# Design review of a minibinder against a Toprim domain-containing protein

Target, a Toprim domain-containing protein from Candidatus Woesearchaeota: MVAVEDKVFVEDALMRLRDSGMLVIVEGPKDEVALRALGIERVVHLRGNLVLFSEQVAAVADEVALLTDLDAEGKKLYGQLSQHLSRNGVRVDNKFRNVLFRHSTLRQIEGMVGYLGRNATD

Starting binder, 69 residues: SLEEELEKVLLEFFKVYGEKMKSASPEEKKRLLRLYGAFSRLKELFKKNPETREIILKFMREIVEAMAQ

In silico complex, binder last:
């Protein structure tokens, strides 16, 4: 069950992420399509091993938003990828991710389009 | 074909969108406009991304379902 104000917080944070122009990293192609549908223009999904991927990211960005899934497996990947990115001098912004934890029941990033499109419960 | 499926979801989207907009409150209009934007972006992605067209159609259908609620 999601309160009306929770969705407002999530949509506001999404707008800020979109307006930032920050590179967004997601786990897979479904997640990437979902975020592009929501207006995120700079989004890539994880490809290959984490070391090489992190080096490739560092070549094009100083700061990223990292949005792995919010379940246990996604949290583990977040930690691993965050560590590799930091070692390459890339700052990981977690503001939107924290809003999702605080104000949503969303666990799979690919589900965000439907989650935000449904009416809030009364 | 995927192009035939696209045509079907486009028609369904505009039917539902038109129905919902007729009596939409200001808050409902904002939601419908956001869904229209997402749907429009997916339509453009479908043109440019042949390898992900099935994924794109899945999300387009999800938008129609969410809009109809």
């Amino acid at each position: 069950m999601v309160a009306v104000e929770d969705k407002v917080f999530v949509e506001d944070a999404l707008m800020r992420l979109r307006d930032s122009g920050m590179l967004v990293i997601v786990e897979g192609p479904k997640d990437e399509v979902a975020l592009r549908a929501l207006g995120i223009e700079r989004v890539v999904h994880l490809r290959g091993n984490l070391v090489l991927f992190s080096e490739q990211v560092a070549a094009v960005a100083d700061e990223v938003a990292l949005l792995t899934d919010l379940d246990a497996e996604g949290k583990k990947l977040y930690g691993q990828l965050s560590q590799h990115l930091s070692r390459n001098g890339v700052r990981v912004d977690n503001k939107f991710r924290n809003v999702l934890f605080r104000h949503s029941t969303l666990r799979q990033i690919e589900g965000m389009v439907g989650y935000l499109g449904r009416n809030a419960t009364d | 074909s995927l192009e035939e499926e696209l045509e079907k979801v486009l028609l369904e989207f505009f039917k539902v969108y038109g129905e919902k907009m007729k009596s939409a409150s200001p808050e409902e209009k904002k939601r419908l406009l956001r869904l229209y934007g997402a749907f429009s972006r997916l339509k453009e992605l479908f043109k440019k991304n042949p390898e992900t067209r099935e994924i794109i159609l899945k999300f387009m259908r999800e938008i129609v379902e969410a809009m109809a609620q």

The site was mostly helical. One target stretch, Lys30 to Gly39, offered the small nonpolar side chains of Val33, Ala34 and Ala37. Another, Glu110 to Asn119, offered Val113 and accessible backbone around Gly117. The binder laid its second and third helices across both and also reached target Glu11. All structures and binding effects described here came from computational prediction, not from laboratory measurement.

Each variant was built on the best design so far, and all edits were to the binder.

## 1. L35H/G37W/L45I

In the binder's second helix, Leu35 rested on target Gly117, Gly37 grazed target Ala37, and Leu45 lay against target Arg36. The predicted grip loosened greatly, and no reliable pose emerged. A polar histidine or bulky tryptophan may have fitted poorly, but the edits were not tested separately.

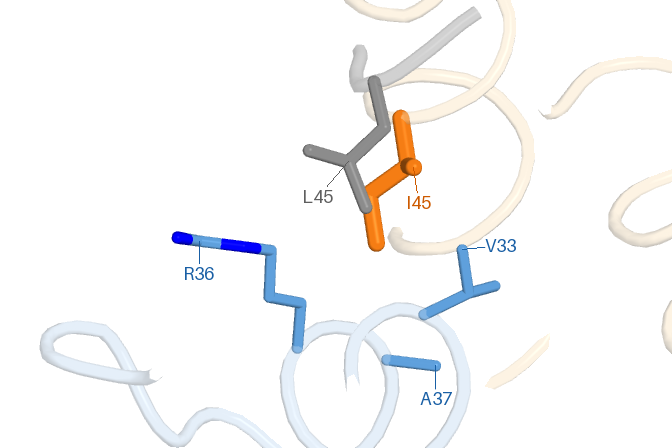
L45I is shown with the old side chain in gray, the new one in orange, and target Val33, Arg36 and Ala37 in blue. In every panel, a dashed line is a polar contact in that particular model; the description keeps to bonds found in a majority of the models.

## 2. R31L/A38I/F59N

Binder Arg31 hydrogen-bonded to target Asn119 and the Gly117 backbone. Binder Ala38 touched target Ala37, and binder Phe59 covered target Lys30, Val33, Ala34 and Glu110. The prediction flagged a large affinity loss, with no dependable placement. Leucine cannot make arginine's side-chain hydrogen bonds, and asparagine lacks phenylalanine's broad nonpolar face, so either could have contributed.

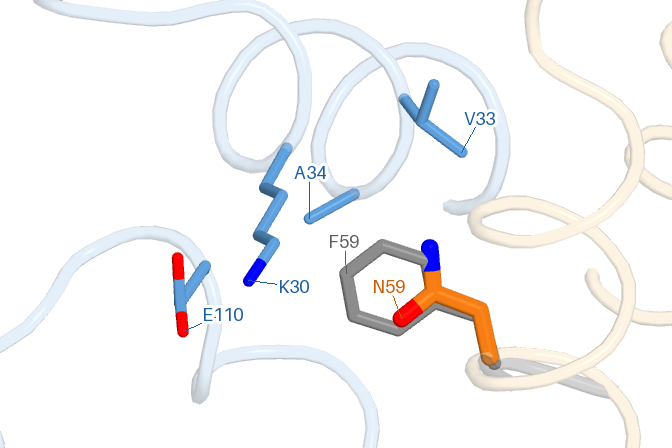
F59N is overlaid on the earlier pose beside target Lys30, Val33, Ala34 and Glu110.

## 3. E28G/R41N

Binder Glu28 only brushed target Asn119, while binder Arg41 lay over target Ala37 and Gly39 and hydrogen-bonded to the Ala37 backbone. Relative to the best design so far, these edits were predicted to disfavor complex formation. The pose was uncertain. Glycine may have destabilized the helix, and asparagine may have covered less surface.

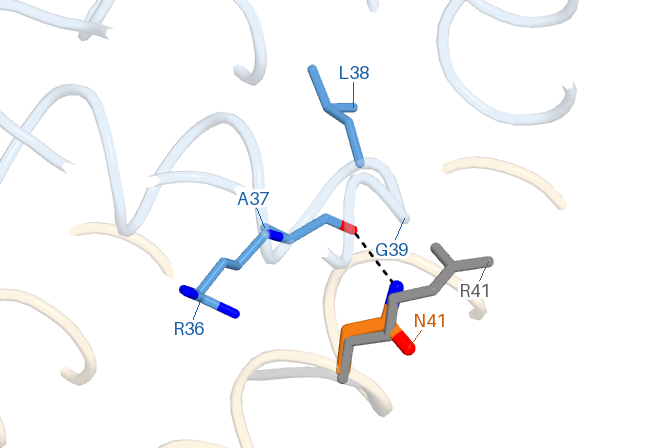
R41N is shown beside target Arg36, Ala37, Leu38 and Gly39.

## 4. A38E/F59R

Binder Ala38 and Phe59 together covered the target's Val33, Ala34 and Ala37. Computed binding was much weakened, with no settled pose. Both edits brought charge to a nonpolar patch, where shedding water was probably costly.

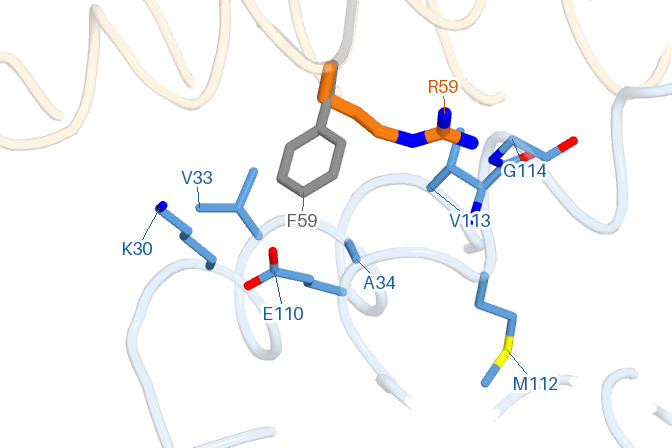
F59R is overlaid on the earlier pose near target Lys30, Val33, Ala34, Glu110 and Val113.

## 5. A38R/A66G

Binder Ala38 met target Ala37, and binder Ala66, in the third helix, met target Gly117 and Arg118. The variant was predicted to bind far less strongly and could not be placed reliably. Arginine may have crowded the interface, while glycine removed a packing methyl group and tends to loosen helices.

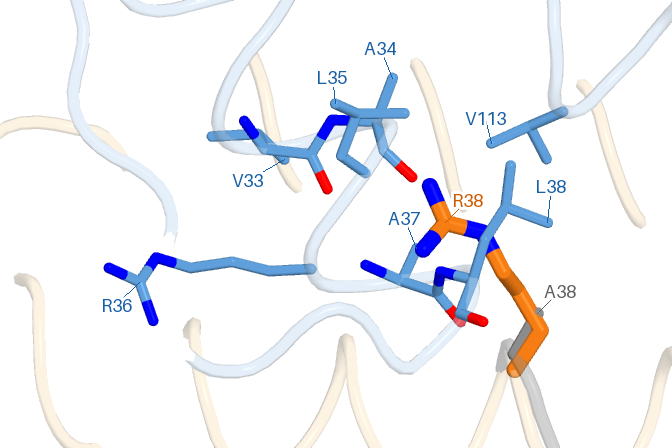
A38R is overlaid on the earlier pose among target Ala34, Ala37, Leu38 and Val113.

## 6. E28L/L42F

Binder Glu28 scarcely reached target Asn119, whereas binder Leu42 sat against target Ala37. The modelled grip loosened sharply, leaving no trustworthy pose. A rigid ring may have been too large at position 42, although an effect of E28L could not be excluded.

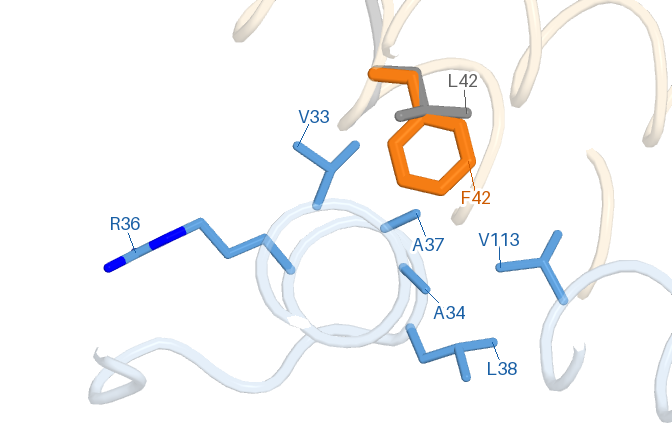
L42F is overlaid on the earlier pose near target Val33, Arg36 and Ala37.

## 7. R41F/Q69R

Binder Arg41 hydrogen-bonded to the target's Ala37 backbone. The binder's terminal Gln69 touched target Arg118 and bonded through its own backbone to target Asn119. A large affinity loss was predicted, and the placement was unresolved. Phenylalanine's inability to replace the arginine hydrogen bond was one plausible cause.

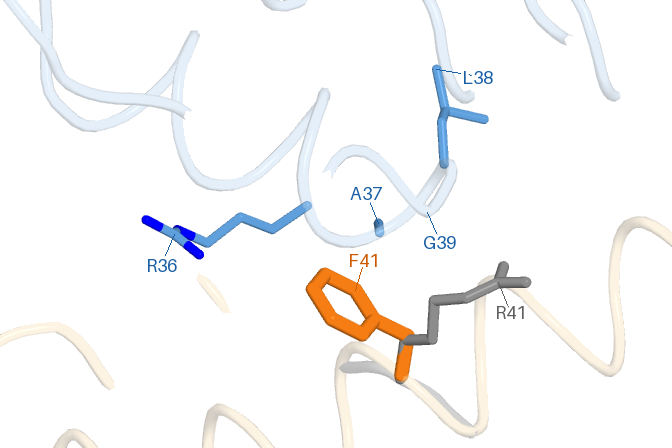
R41F is overlaid on the earlier pose beside target Arg36 through Gly39.

## 8. A38I/F59Y

Binder Ala38 touched target Ala37, and binder Phe59 lay over target Lys30, Val33, Ala34 and Glu110 without hydrogen bonding. The edits were predicted to favor complex formation strongly, and both were carried forward.

Binder Tyr59 stayed against target Val33 and Ala34 and hydrogen-bonded to the backbones of target Lys30 and Glu110. Binder Ile38 reached target Leu38 as well as Ala37. Elsewhere, binder Arg41 gained target Leu38 and binder Thr52 gained target Val33. Binder Arg31 and Gln69 lost their hydrogen bonds to target Asn119, and Gln69 left target Arg118.

The tyrosine hydroxyl probably helped by bridging the two target stretches while the ring preserved the packing. A38I had also appeared in variant 2, which suggested that its companions caused that loss, but its own contribution remained unknown.

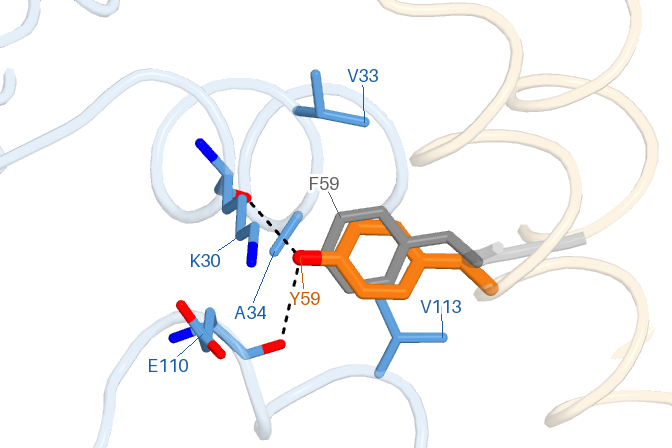
F59Y is shown with target Lys30, Val33, Ala34, Glu110 and Val113.

## 9. E27S/R31Q/A66L

Binder Glu27 had no lasting target contact. Binder Arg31 bonded to the target's Gly117 backbone and touched Asn119, and binder Ala66 met target Gly117 and Arg118. Computed binding fell far below that of the best design so far, with no reliable pose. The shorter, neutral glutamine may have substituted poorly for arginine, though this variant alone could not show that.

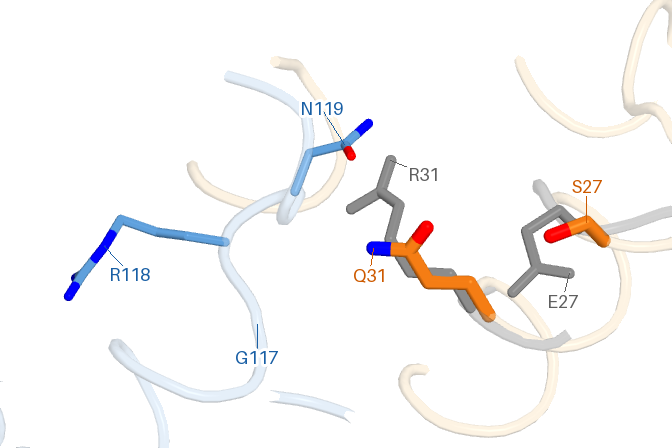
R31Q and E27S are overlaid on the earlier pose near target Gly117, Arg118 and Asn119.

## 10. T52H/A66L

Thr52, in a binder loop, touched target Val33, and binder Ala66 faced target Gly117 and Arg118. The variant was predicted to bind more strongly and became the best design so far.

Binder His52 reached target Pro29 as well as Val33, while binder Leu66 kept alanine's partners. Binder Ile55 gained target Pro29, binder Ile56 gained target Val33, and binder Arg31 recovered its hydrogen bond to target Asn119, although binder Leu35 left target Gly117. Larger side chains probably filled out both ends of the interface. The result also made A66L a less likely culprit in variant 9.

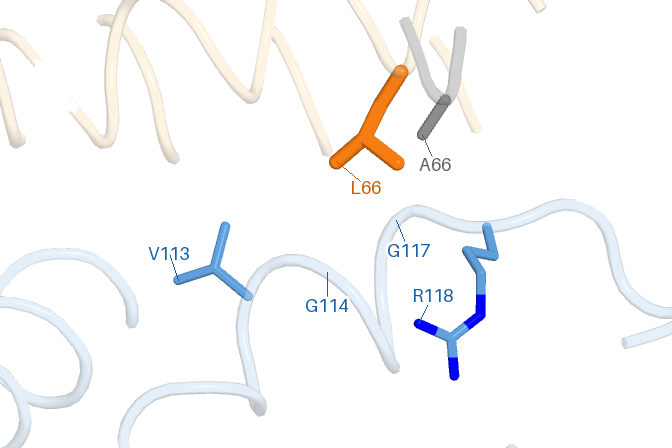
A66L is shown against target Val113, Gly114, Gly117 and Arg118.

## 11. E27S/R34L/I38T

Binder Glu27 still had no steady partner. Binder Arg34 formed a salt bridge with target Glu11 and bonded to the target's Leu116 backbone, and binder Ile38 touched target Ala37, Leu38 and Val113. The predicted grip tightened, and all three edits were kept.

Binder Leu34 rested on target Leu116, binder Thr38 retained target Ala37 and Val113, and binder Ser27 made no steady contact. Binder Arg31 and Leu35 both gained packing against target Gly117. Nonpolar contact may have been worth more than the salt bridge, or the smaller threonine may have let the helix settle closer.

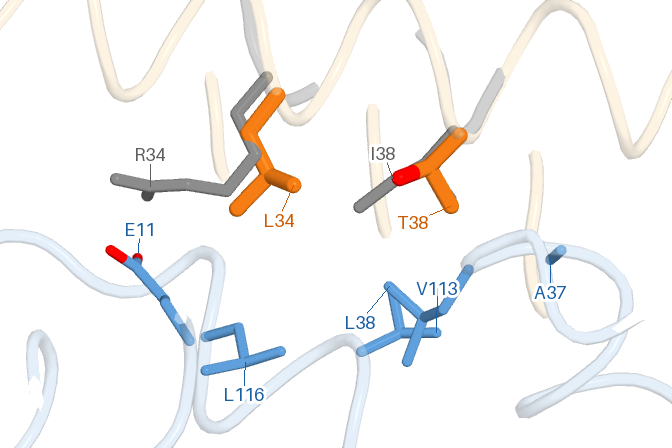
I38T and R34L are shown with target Glu11, Ala37, Leu38, Val113 and Leu116.

## 12. R31Q/L45V

Binder Arg31 now both touched and hydrogen-bonded to target Gly117 and Asn119, while binder Leu45 leaned on target Arg36. The prediction flagged a large affinity loss and gave no firm pose. Shortening side chains at both ends of the second helix may have weakened its anchoring.

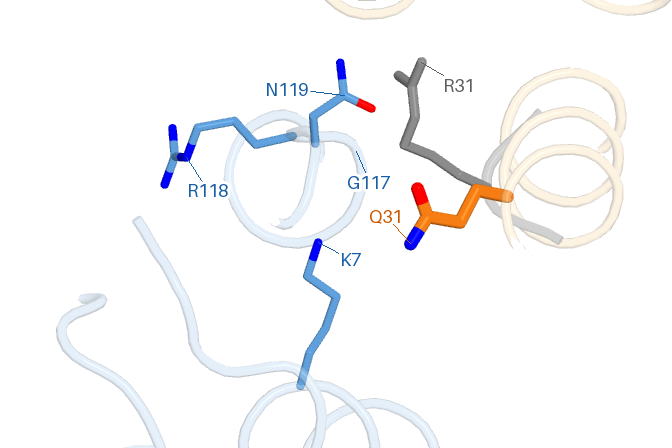
R31Q is overlaid on the earlier pose near target Lys7, Gly117, Arg118 and Asn119.

## 13. K20E/L45V/N49F

Binder Lys20, in the first helix, and Asn49, in a loop, had no steady target contacts, and binder Leu45 touched target Arg36. The edits were predicted to disfavor complex formation strongly, with no dependable pose. Valine's shorter reach or a disturbed binder fold may have mattered, but the contacts did not explain so large a loss.

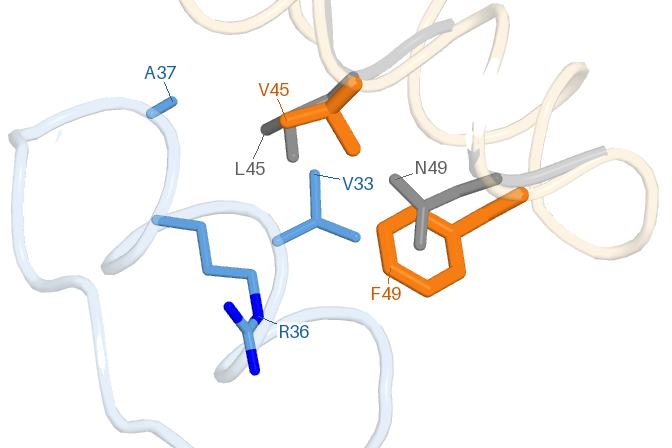
L45V and N49F are overlaid on the earlier pose near target Val33, Arg36 and Ala37.

## 14. R31Q/T38I/L45V

Binder Arg31 held target Gly117 and Asn119, binder Thr38 met target Ala37 and Val113, and binder Leu45 met target Arg36. Computed binding was greatly weakened, and the pose was uncertain. Restoring isoleucine at position 38 evidently did not rescue the edits of variant 12.

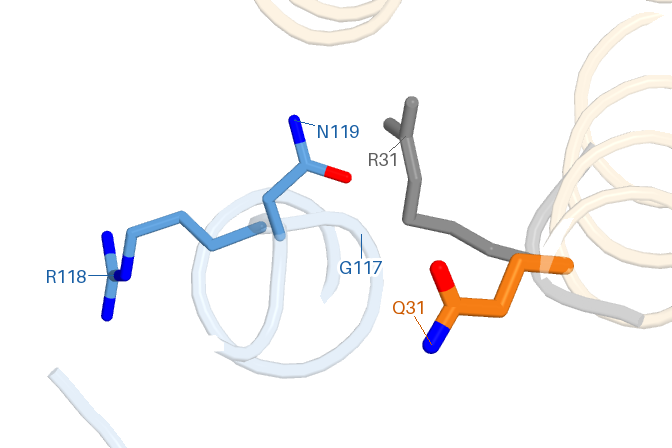
R31Q is overlaid on the earlier pose beside target Gly117, Arg118 and Asn119.

## 15. R31Q/T38I

Binder Arg31 bonded to target Gly117 and Asn119, and binder Thr38 lay against target Ala37 and Val113. The variant was predicted to bind far less strongly, again without a reliable placement. The loss therefore did not require L45V. Since Ile38 had served in earlier best designs, suspicion fell mainly on R31Q.

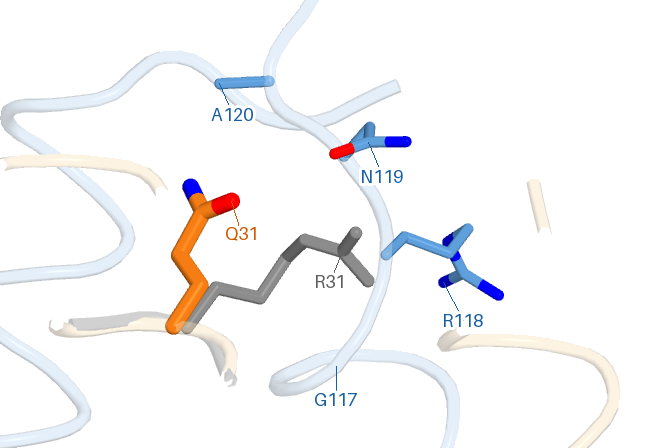
R31Q is overlaid on the earlier pose alongside target Gly117 through Ala120.

## 16. G18A/T38I/L45V

Binder Gly18, in the first helix, had no steady target contact. Binder Thr38 touched target Ala37 and Val113, and binder Leu45 touched target Arg36. The modelled grip loosened.

Binder Ile38 added target Leu38, binder Val45 kept target Arg36, and binder Ala18 stayed off the interface, so the contacts did not explain the decline. It was milder than in variant 14, consistent with a benefit from keeping binder Arg31.

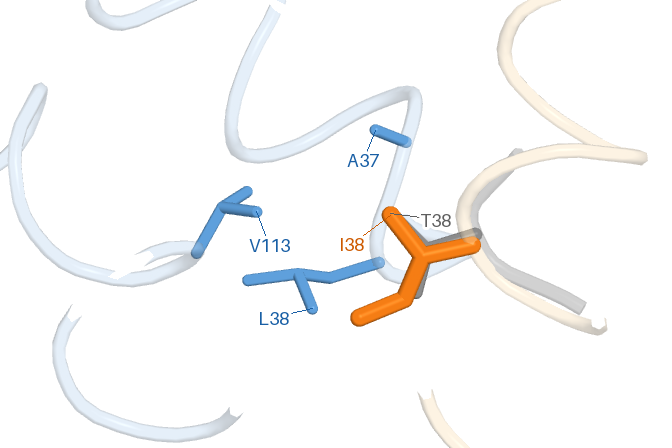
T38I is shown against target Ala37, Leu38 and Val113.

## 17. T38I/R41N/I63V

Binder Thr38 and Ile63 both touched target Val113. Binder Arg41 covered target Ala37 through Gly39 and bonded to the Ala37 backbone, but lay near the like-charged target Arg18. A large affinity loss was predicted, with no settled pose. Reduced packing at positions 41 and 63 may have outweighed any relief from repulsion.

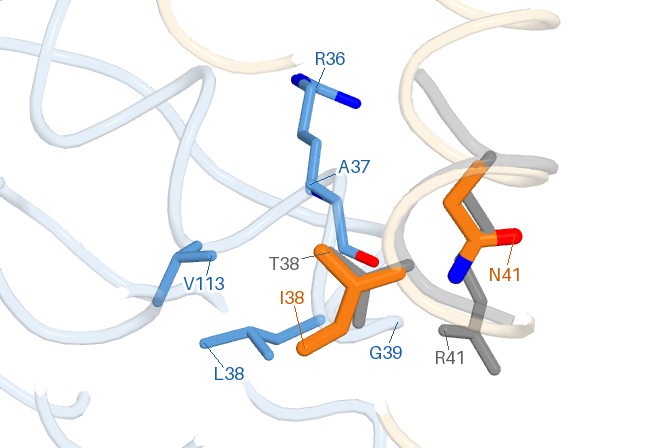
R41N and T38I are overlaid on the earlier pose near target Arg36 through Gly39 and Val113.

## 18. L34I/T38M/Y59M

Binder Leu34 rested on target Leu116, binder Thr38 met target Ala37 and Val113, and binder Tyr59 bridged the target's Lys30 and Glu110 backbones. The edits were predicted to leave complex formation about unchanged and were not kept.

Binder Met59 lost those hydrogen bonds but still covered target Val33, Ala34 and Val113. Binder Met38 added target Leu38, while binder Ile34 only skimmed target Glu11 and Leu116. Binder Leu45 gained target Val33, and binder Arg41 was no longer close to target Arg18. Flexible nonpolar packing and reduced repulsion may have offset the lost bonds.

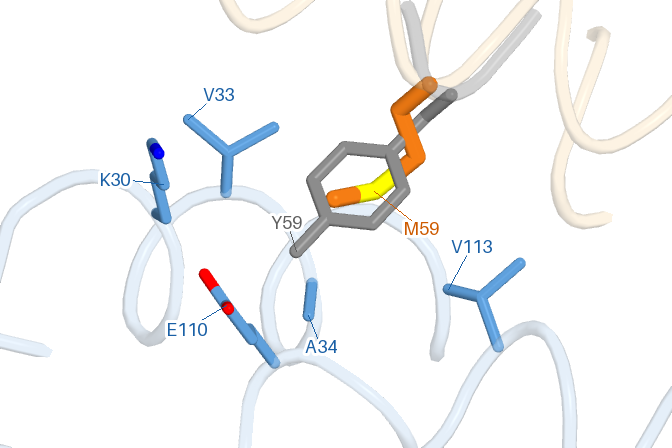
Y59M is shown with target Lys30, Val33, Ala34, Glu110 and Val113.

## 19. R31Q/R41N

Binder Arg31 engaged target Gly117 and Asn119, and binder Arg41 spanned target Ala37 through Gly39. Computed binding was weakened relative to the best design so far.

Binder Gln31 hydrogen-bonded to target Lys7 and the Leu116 and Gly117 backbones but lost target Asn119. Binder Asn41 kept its packing and backbone bond at target Ala37 and avoided target Arg18, but lost target Leu38 and Gly39. Both amides could thus hydrogen-bond, suggesting that arginine's length and packing also mattered. Why this variant fared less badly than others carrying R31Q was unclear.

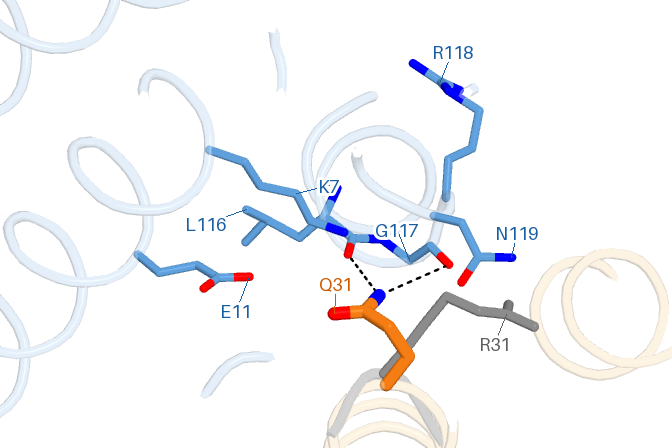
R31Q is shown among target Lys7, Glu11, Leu116, Gly117 and Asn119.

## The resulting design and what the target wants

The best design overall was variant 11, which carried E27S/R34L/A38T/T52H/F59Y/A66L relative to the start. It was predicted to bind far better than the starting binder, through a confidently modelled interface. Target Glu11 formed a salt bridge with binder Lys30 in this complex.

Final sequence: SLEEELEKVLLEFFKVYGEKMKSASPSEKKRLLLLYGTFSRLKELFKKNPEHREIILKYMREIVELMAQ

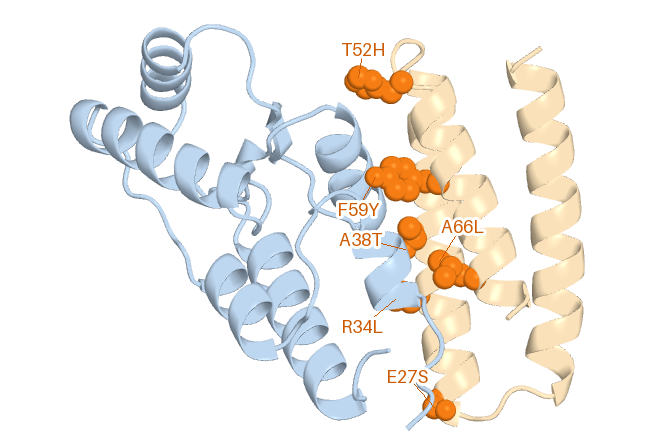
The whole final complex is shown with the target in pale blue, the binder in pale orange, and side chains that differ from the start as orange spheres.

The predictions favored an uncharged core over target Val33, Ala34, Ala37 and Val113. Binder position 59 suited tyrosine, which combined packing with backbone hydrogen bonds, although methionine was tolerated alongside other edits. Position 38 accommodated threonine, isoleucine or methionine, depending on context. Around this core, the favored binder had Leu34, Leu35 and Leu66 against the target's Val113 to Arg118 stretch, placed His52 by target Val33, and retained its own Leu42, Leu45, Ile55 and Ile63.

The predictions also favored keeping binder Arg31 and Arg41, whose long side chains both packed and bonded to target backbone. They disfavored variants that replaced either arginine, put charge at 38 or 59, placed asparagine at 59, added aromatic bulk at 37 or 42, put valine or isoleucine at 45, or introduced glycine into a helix, though each of these edits was seen only in combination with others.